# Changing a nanobody against a zinc finger Ogr/Delta-type domain-containing protein

The target is a zinc finger Ogr/Delta-type domain-containing protein from the Bacteroidota/Chlorobiota group, possibly a single domain of it: MEKLKCKYCGAILDTVLLPPENDWGVEYLMVCMNNECSYYVKGWDWMLEKYNVKASYRYKVNTFHGDDGPLSIRSPLDYTGWVVKKFNEKEGG

The starting nanobody, numbered sequentially rather than by an antibody scheme, is: QVQLQESGGGLVQPGGSLRLSCAASGRISISDPASWFRQAPGKEREFVAVAINGGRLTFYADSVQGRFTVSRDDAKNTVYLQMNSLKPEDTAVYYCAITRILDPGTSEEYWGQGTQVTVSA

Predicted structure:
Amino acid sequence: MEKLKCKYCGAILDTVLLPPENDWGVEYLMVCMNNECSYYVKGWDWMLEKYNVKASYRYKVNTFHGDDGPLSIRSPLDYTGWVVKKFNEKEGG
Amino acid sequence: QVQLQESGGGLVQPGGSLRLSCAASGRISISDPASWFRQAPGKEREFVAVAINGGRLTFYADSVQGRFTVSRDDAKNTVYLQMNSLKPEDTAVYYCAITRILDPGTSEEYWGQGTQVTVSA
């Protein structure tokens, strides 16, 4: 089984735990935390152009519901404290 | 396909309040921004408010900050705009929109037909 990868930048997705009262109704999302990902980088301009606000998106996959899409953020630090640290060795390139 | 219907507009005196509702057919994804725009006669449509991440993240145009509140009730598949301290300058047709973000820079937008808000001096 292949690890889930971001379809925009190829980075391995991180597991991000969600608080119990989350809107997705699931325990976690798989999220691209790569600050060089085009989804994230271009999202800043998109949000500014569309709504005149400082915000962006990360690419995420909801493995419980089988869908994917944006996860809105206010800063690159959003959700970083909820990333599950894996004890398995990261597979090398 | 999402179909949107606004309601709750009307005539109100300055300083008054209105609550707009936007009912959606089918489920609104919490990943899709839900927003309000408005257009006064002779002006371009302008951003008013947006609710993102199920409403946990909200943003407002400077002209309405502190007076308007956008919210979502996902169980009712409905988006709201609470408008307080209304001014004649808020007179416009108010549109609800759901934006499905696809690739960066690419989106699908669904718009309602609009509801008239008139604030008479």

Every structure and every effect on binding described here comes from computation, not from a measurement.

## Glu109Asp

Glu109, in the binder's CDR3, forms a salt bridge with target Lys50. Shortening it to aspartate is predicted to be harmless but no improvement, so the starting design remains the parent sequence, on which the next variant is built.

Asp109 still reaches Lys50, which suggests that either acid can serve. Elsewhere, binder Thr99 gains contact with that lysine, while binder Asn53 loses its hydrogen bond to the backbone of target Ser72.

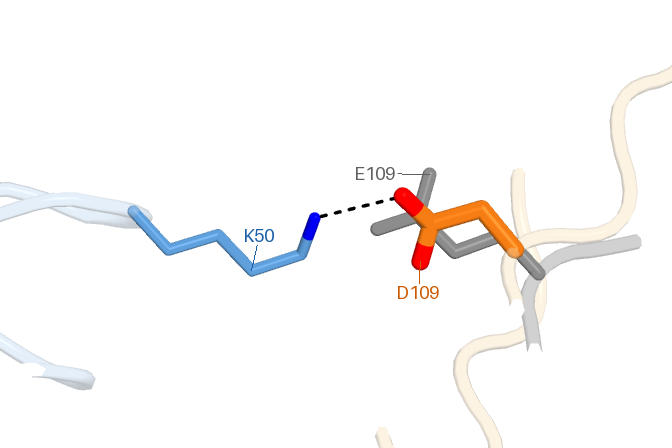
Glu109Asp beside target Lys50, with the old side chain in gray, the new one in orange and the target in blue. Each close-up shows one of several predicted models, with close polar atoms joined by dashes; the discussion ignores those that don't recur across predictions.

## Asp103Asn

Asp103 in CDR3 rests against the target loop residue Tyr8 and hydrogen-bonds to it. With asparagine here, predicted affinity decreases, and the change is dropped.

The variant cannot be placed reliably on the target, so its contacts are unknown. Since the two side chains are nearly the same size, the charged carboxylate, a stronger hydrogen-bond acceptor, may be what matters.

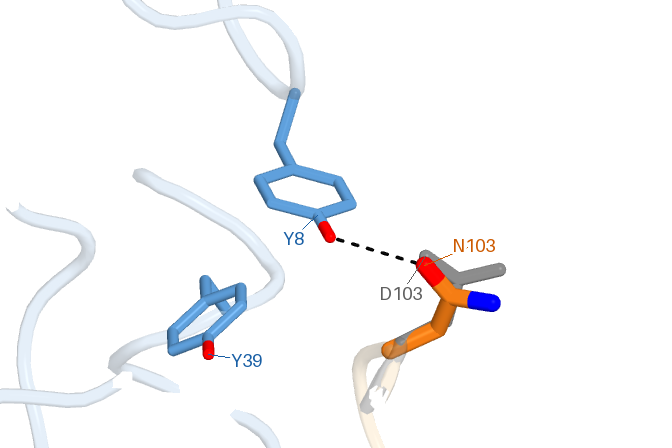
Asp103Asn with target Tyr8 and Tyr39.

## Arg56Pro, Asp103Ser and Glu109Pro

Arg56 in CDR2 makes a salt bridge with target Asp23 and a hydrogen bond to the backbone of target Glu21. Binder Asp103 and Glu109 engage target Tyr8 and Lys50, respectively. Replacing all three is predicted to be very harmful, and the parent sequence stays.

No dependable binding geometry emerges. Two salt-bridging side chains disappear and two prolines constrain the backbone, but the damage cannot be assigned to any one change.

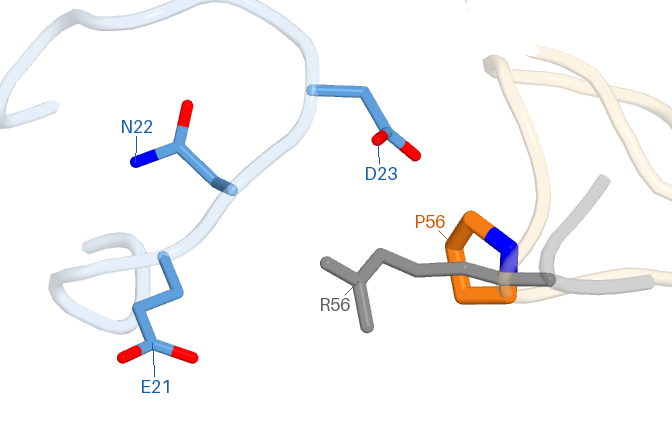
Arg56Pro with target Glu21, Asn22 and Asp23.

## Asn53Ile, Leu102Gln and Pro104His

Asn53 in CDR2 touches target Trp24 and Ser72, bonding to the latter's backbone. In CDR3, Leu102 only grazes target Tyr8 and Tyr39, while Pro104 sits against both and against target Ser38. Predicted affinity decreases sharply for this variant, which is discarded.

The modelled complex is too uncertain to read. Losing the asparagine's hydrogen bond or the proline's rigidity could each contribute.

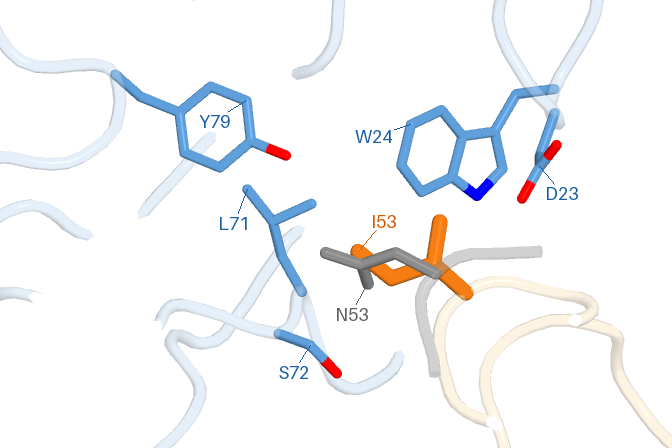
Asn53Ile among target Asp23, Trp24, Leu71, Ser72 and Tyr79.

## Ile30Pro, Arg56Lys and Ile101Pro

Ile30 in CDR1 lies against target Asp23 and Trp24, and binder Arg56 pairs with the same aspartate. Ile101 in CDR3 meets target Trp46, Tyr57 and Pro70. Together these changes are predicted to be harmful, and none is kept.

Again there is no trustworthy model of the contacts. Lysine preserves the positive charge, whereas the prolines remove hydrophobic bulk and may distort their loops, though this variant cannot separate the effects.

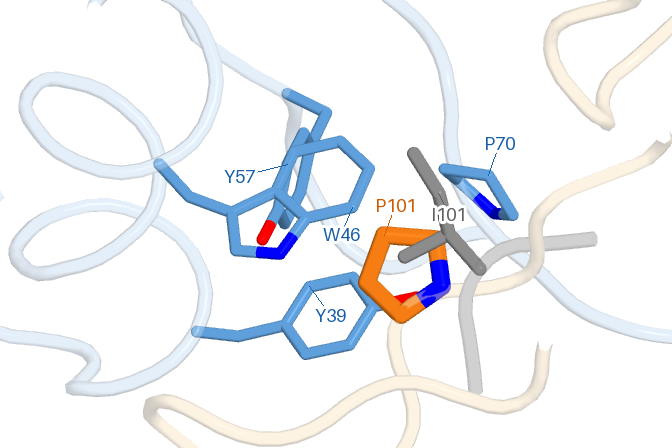
Ile101Pro with target Tyr39, Trp46, Tyr57 and Pro70.

## Phe59Val

Phe59 in CDR2 covers the target loop residues Val53, Ala55 and Arg74. Valine leaves predicted affinity about level, so the parent sequence keeps phenylalanine.

Val59 reaches only target Val53. Binder Ser31 also loses its hydrogen bond to target Lys60, and framework Phe37 and Phe47 come away from target Tyr51. The contacts do not explain why these losses cost so little.

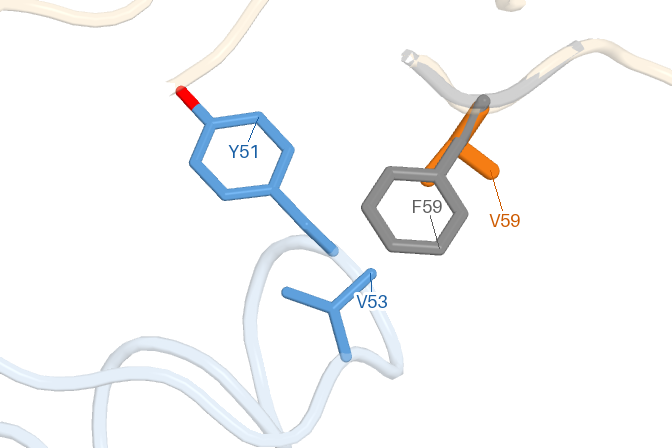
Phe59Val near target Tyr51 and Val53, with the old binder laid onto the new pose.

## Leu57Met

Leu57 in CDR2 leans on target Ser72 and Arg74, where a strand runs into a loop. With methionine, predicted affinity increases, and this variant becomes the parent sequence.

Met57 keeps both contacts and adds target Ile73 between them. Its longer, unbranched side chain probably follows the strand more closely than leucine can.

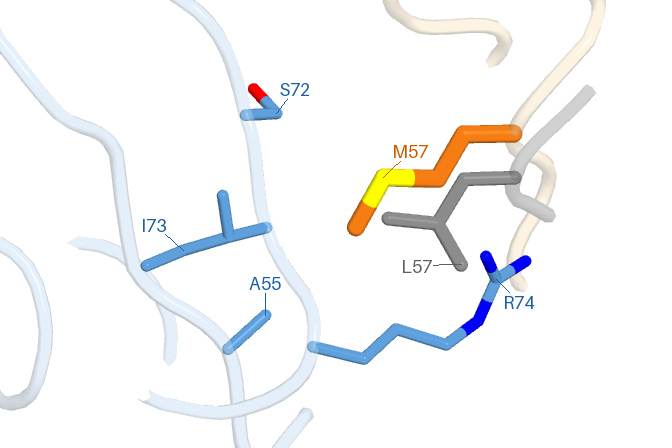
Leu57Met with target Ala55, Ser72, Ile73 and Arg74.

## Phe59Tyr

In the new parent sequence, Phe59 touches target Val53 and Ala55. Adding a hydroxyl to its ring is predicted to be harmful, so phenylalanine stays.

Tyr59 retains only Val53. Binder Thr99 gains a hydrogen bond to target Tyr51, but binder Met57 leaves target Ile73, and binder Asn53 loses both target Trp24 and its bond to target Ser72. Since the smaller valine is tolerated, extra length or polarity may be what unsettles CDR2.

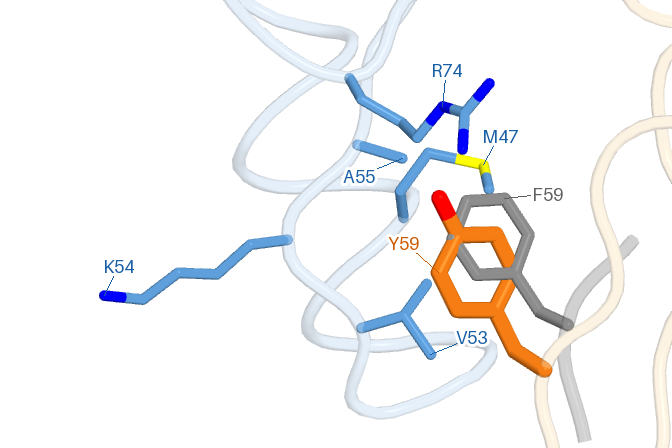
Phe59Tyr with target Met47, Val53, Lys54, Ala55 and Arg74.

## Asp103Arg

This change reverses the charge of binder Asp103, the hydrogen-bond partner of target Tyr8. Predicted affinity decreases, and the variant is set aside.

Arg103 still lies against Tyr8 but makes no hydrogen bond to it, although the backbone of binder Leu102 now does. Taken with Asp103Asn, this suggests a preference for a short, acidic acceptor.

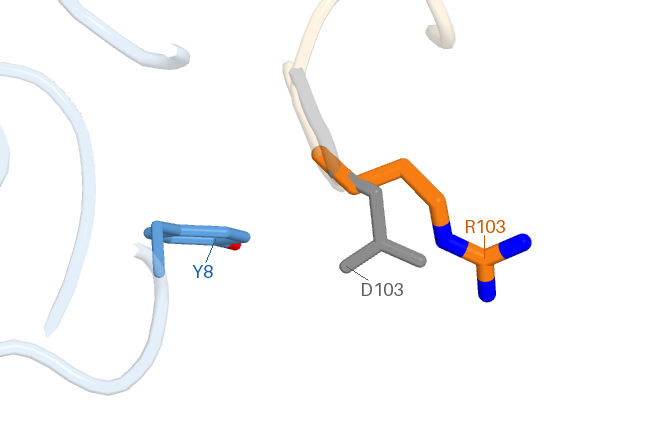
Asp103Arg beside target Tyr8.

## Asn53Tyr, Gly54Tyr and Pro104Lys

Binder Asn53 contacts target Trp24 and Ser72, its neighbour Gly54 just brushes target Asp23, and binder Pro104 meets target Tyr8, Ser38 and Tyr39. Enlarging all three is predicted to be strongly harmful, leaving the parent sequence unchanged.

The model finds no convincing placement. Adjacent tyrosines may crowd CDR2, and lysine may loosen CDR3, but neither idea is tested alone.

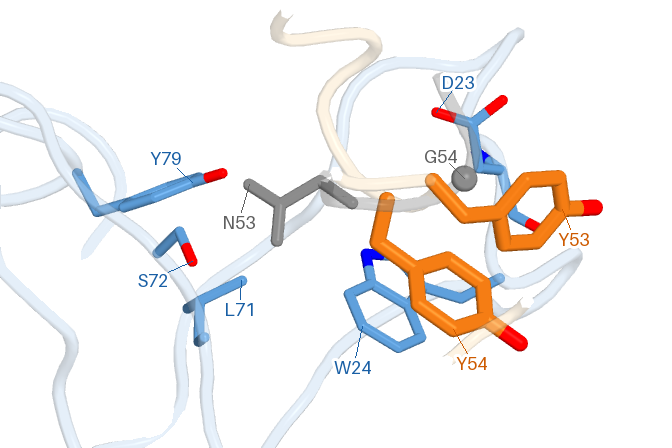
Asn53Tyr and Gly54Tyr near target Asp23, Trp24 and Ser72, with the variant laid onto the earlier design's pose.

## Pro33Phe

Pro33 in CDR1 touches only Tyr51, on a target helix. Phenylalanine here is predicted to be helpful, and it joins Met57 in the parent sequence.

Phe33 keeps Tyr51 and also reaches target Trp46, Met47, Tyr57 and Pro70, while framework Phe37 gains target Lys50. The ring appears to fill a hydrophobic hollow between helix and strands that proline leaves largely empty.

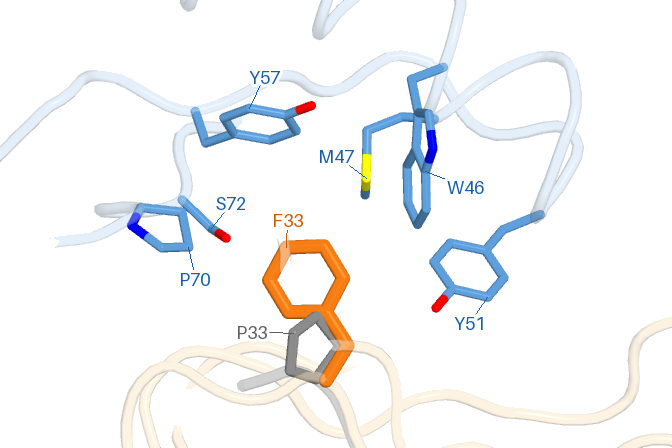
Pro33Phe among target Trp46, Met47, Tyr51, Tyr57, Pro70 and Ser72.

## Ser35Phe

Nearby in CDR1, Ser35 makes only glancing contact with target Tyr51. When it becomes phenylalanine, predicted affinity decreases steeply, so serine is retained.

Phe35 does settle against Tyr51, but binder Phe33 loses that residue and target Trp46, and binder Phe37 loses target Lys50. The second ring probably competes for space that the first already uses well.

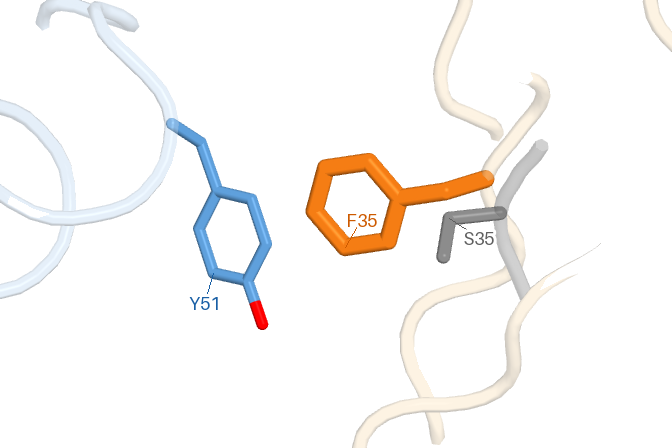
Ser35Phe beside target Tyr51.

## Ile30Lys, Asn53Trp and Asp103Trp

Binder Ile30 and Asn53 share target Trp24 and also touch target Asp23 and Ser72, respectively. Binder Asp103 bonds to target Tyr8. The combination is predicted to be very harmful and is not carried forward.

Lys30 only skims the old partners, Trp53 has no consistent contact, and Trp103 touches Tyr8 without a hydrogen bond. New backbone bonds from binder Arg56 and Leu102 apparently cannot offset these losses, whose individual costs are unknown.

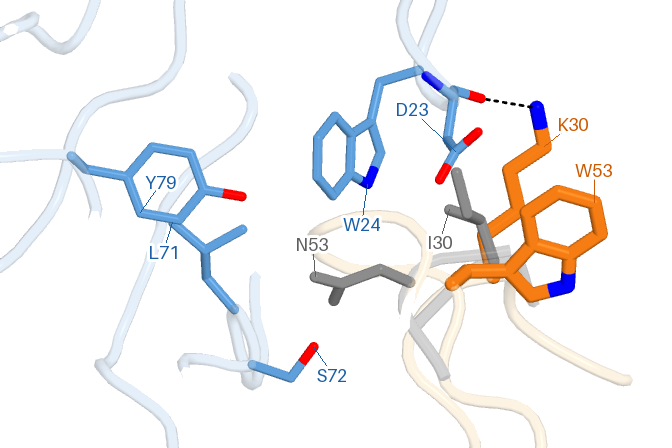
Asn53Trp and Ile30Lys with target Asp23, Trp24, Leu71, Ser72 and Tyr79.

## Ile101Glu

Binder Ile101 nestles against target Trp46, Tyr57 and Pro70, a surface it shares with binder Phe33. Glutamate brings a large decrease in predicted affinity and is rejected.

Glu101 finds no stable partner, and binder Pro104 slips off target Ser38. The likely problem is that a carboxylate must shed water to enter this largely nonpolar patch and gets little in return.

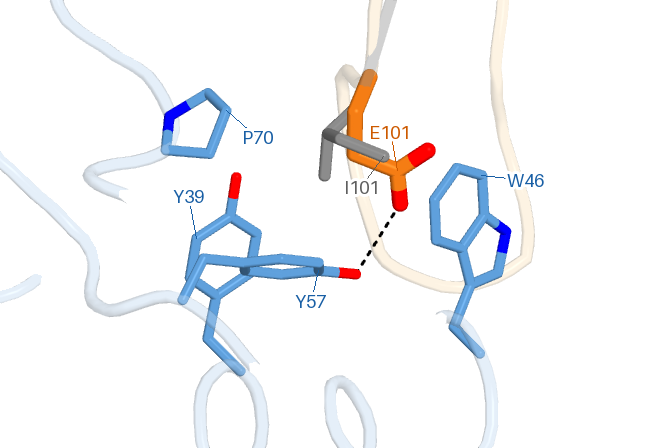
Ile101Glu with target Tyr39, Trp46, Tyr57 and Pro70.

## Ile30Phe, Ser35Arg and Ser107Asp

Binder Ile30 contacts target Asp23 and Trp24, binder Ser35 lightly touches target Tyr51, and Ser107 in CDR3 rests on target Trp46. Predicted affinity decreases greatly with these three changes, and the parent sequence stands.

Phe30 keeps the same partners, Arg35 hydrogen-bonds to the backbone of target Lys50, and Asp107 bonds to target Tyr51. However, binder Phe33 loses target Trp46 and Tyr57. As with Ser35Phe, bulk at position 35 may disturb the central packing, although the other changes could share the blame.

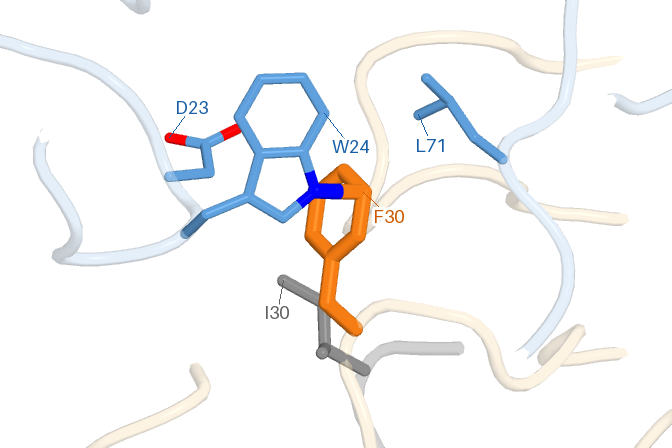
Ile30Phe with target Asp23, Trp24 and Leu71.

## Phe33Leu

Binder Phe33 spans target Trp46, Met47, Tyr51, Tyr57 and Pro70. Exchanging it for leucine is predicted to be highly harmful, so the ring stays.

Leu33 holds only Met47 and Tyr51, and binder Asn53 lets go of target Ser72. Hydrophobicity alone seems insufficient: neither leucine nor proline offers the reach and flat face of phenylalanine.

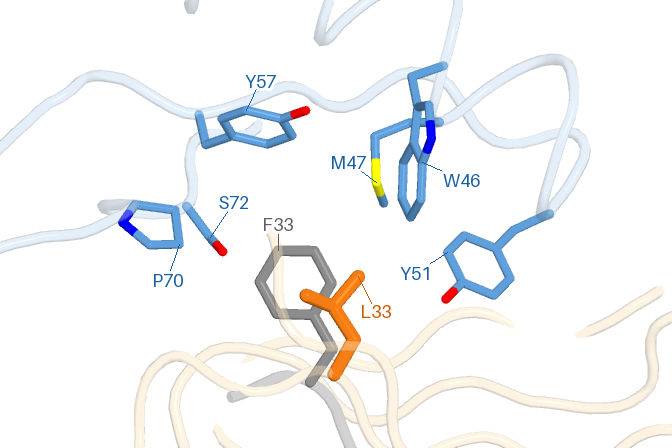
Phe33Leu among target Trp46, Met47, Tyr51, Tyr57, Pro70 and Ser72.

## Ile52Leu, Arg56Ile and Thr99Ser

In the parent sequence, CDR2's Ile52 touches target Ser72, and Arg56 bonds to target Glu21 and Asp23. Thr99 in CDR3 contacts target Trp46. Predicted affinity increases, and all three changes enter the parent sequence.

Leu52 keeps Ser72 and adds target Met47, while Ser99 stays on Trp46. Ile56 lies against Asp23 without the former salt bridge or hydrogen bond, so those appear dispensable here. Better packing at position 52 is plausible, but this variant alone cannot assign credit.

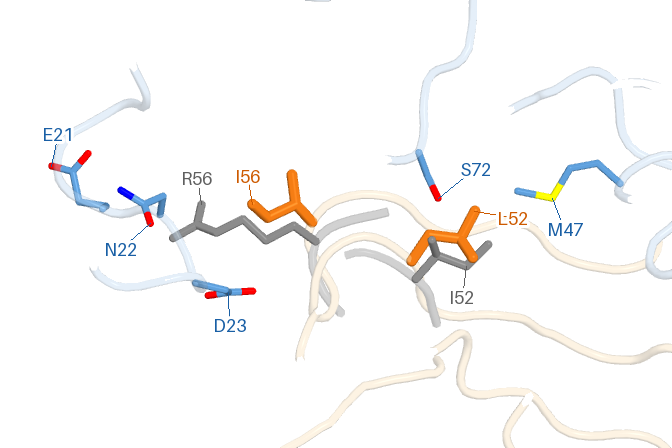
Arg56Ile and Ile52Leu with target Glu21, Asn22, Asp23, Met47 and Ser72.

## Leu52Met

Binder Leu52 bridges target Met47 and Ser72. Methionine is predicted to be harmless, with no clear gain, so leucine remains.

Met52 keeps both partners and adds target Tyr51. The cost of ordering a more flexible side chain may cancel that extra contact.

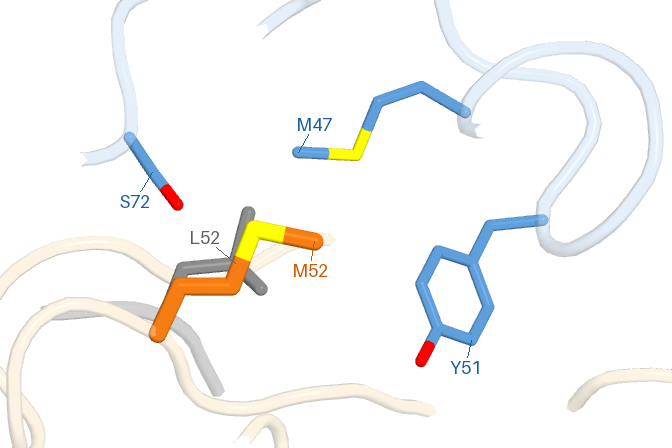
Leu52Met with target Met47, Tyr51 and Ser72.

## Leu52Ile

Here binder Leu52, still against target Met47 and Ser72, reverts to isoleucine while Ile56 and Ser99 stay. Predicted affinity decreases, and the reversion is dropped.

Ile52 touches the same two residues, so the contacts do not explain the difference. Branching next to the backbone, which leucine and methionine both lack, may fit less well. This comparison does show that Leu52 contributes to the predicted affinity of the parent sequence.

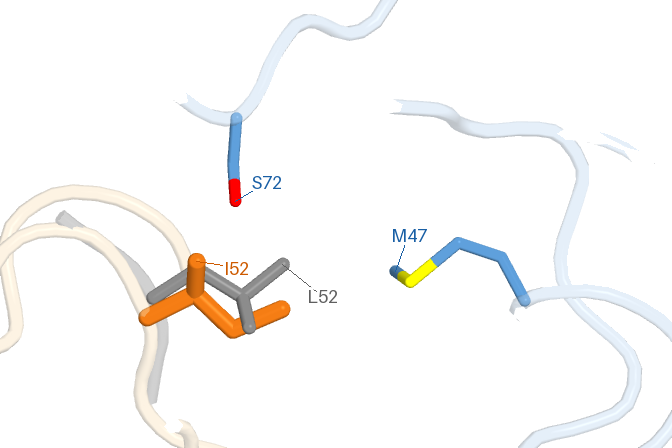
Leu52Ile with target Met47 and Ser72.

## Pro33Phe, Ile52Leu, Arg56Ile, Leu57Met and Thr99Ser together

The best design overall carries these five changes. Its predicted affinity is far higher than that of the starting nanobody, and its interface is modelled with confidence.

Its sequence is: QVQLQESGGGLVQPGGSLRLSCAASGRISISDFASWFRQAPGKEREFVAVALNGGIMTFYADSVQGRFTVSRDDAKNTVYLQMNSLKPEDTAVYYCAISRILDPGTSEEYWGQGTQVTVSA

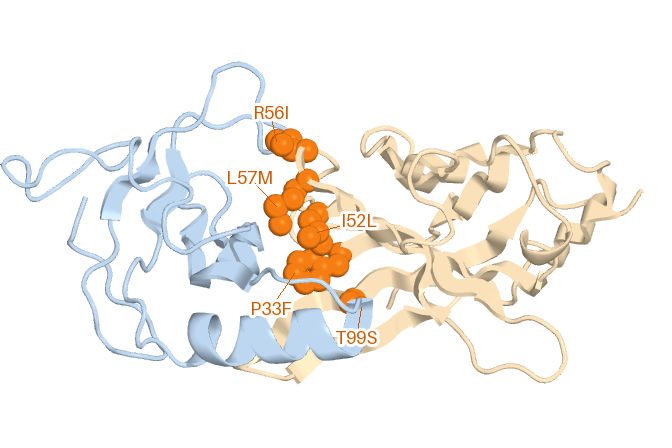
The whole final complex, with the target in pale blue, the binder in pale orange and the side chains that differ from the start as orange spheres.

## What this target wants from a binder

The predictions favor close hydrophobic packing on the patch formed by target Trp46, Met47, Tyr51, Tyr57 and Pro70. On the binder, that means phenylalanine at 33, a nonpolar residue such as isoleucine at 101, and leucine or methionine at 52. Methionine at 57 extends the packing along target Ser72 to Arg74.

Around that patch, they favor binder Asp103 against target Tyr8, and phenylalanine or valine over tyrosine at binder position 59. Either acid at 109 can pair with target Lys50. Binder Ile30, Asn53 and Pro104 are sensible to keep, though they are only ever changed in combinations.

The predictions argue against a negative charge at binder position 101, a bulky residue at 35, and combinations that put prolines or several large side chains into the contacting loops. Be especially wary of new contacts that come at the expense of the packing around binder Phe33.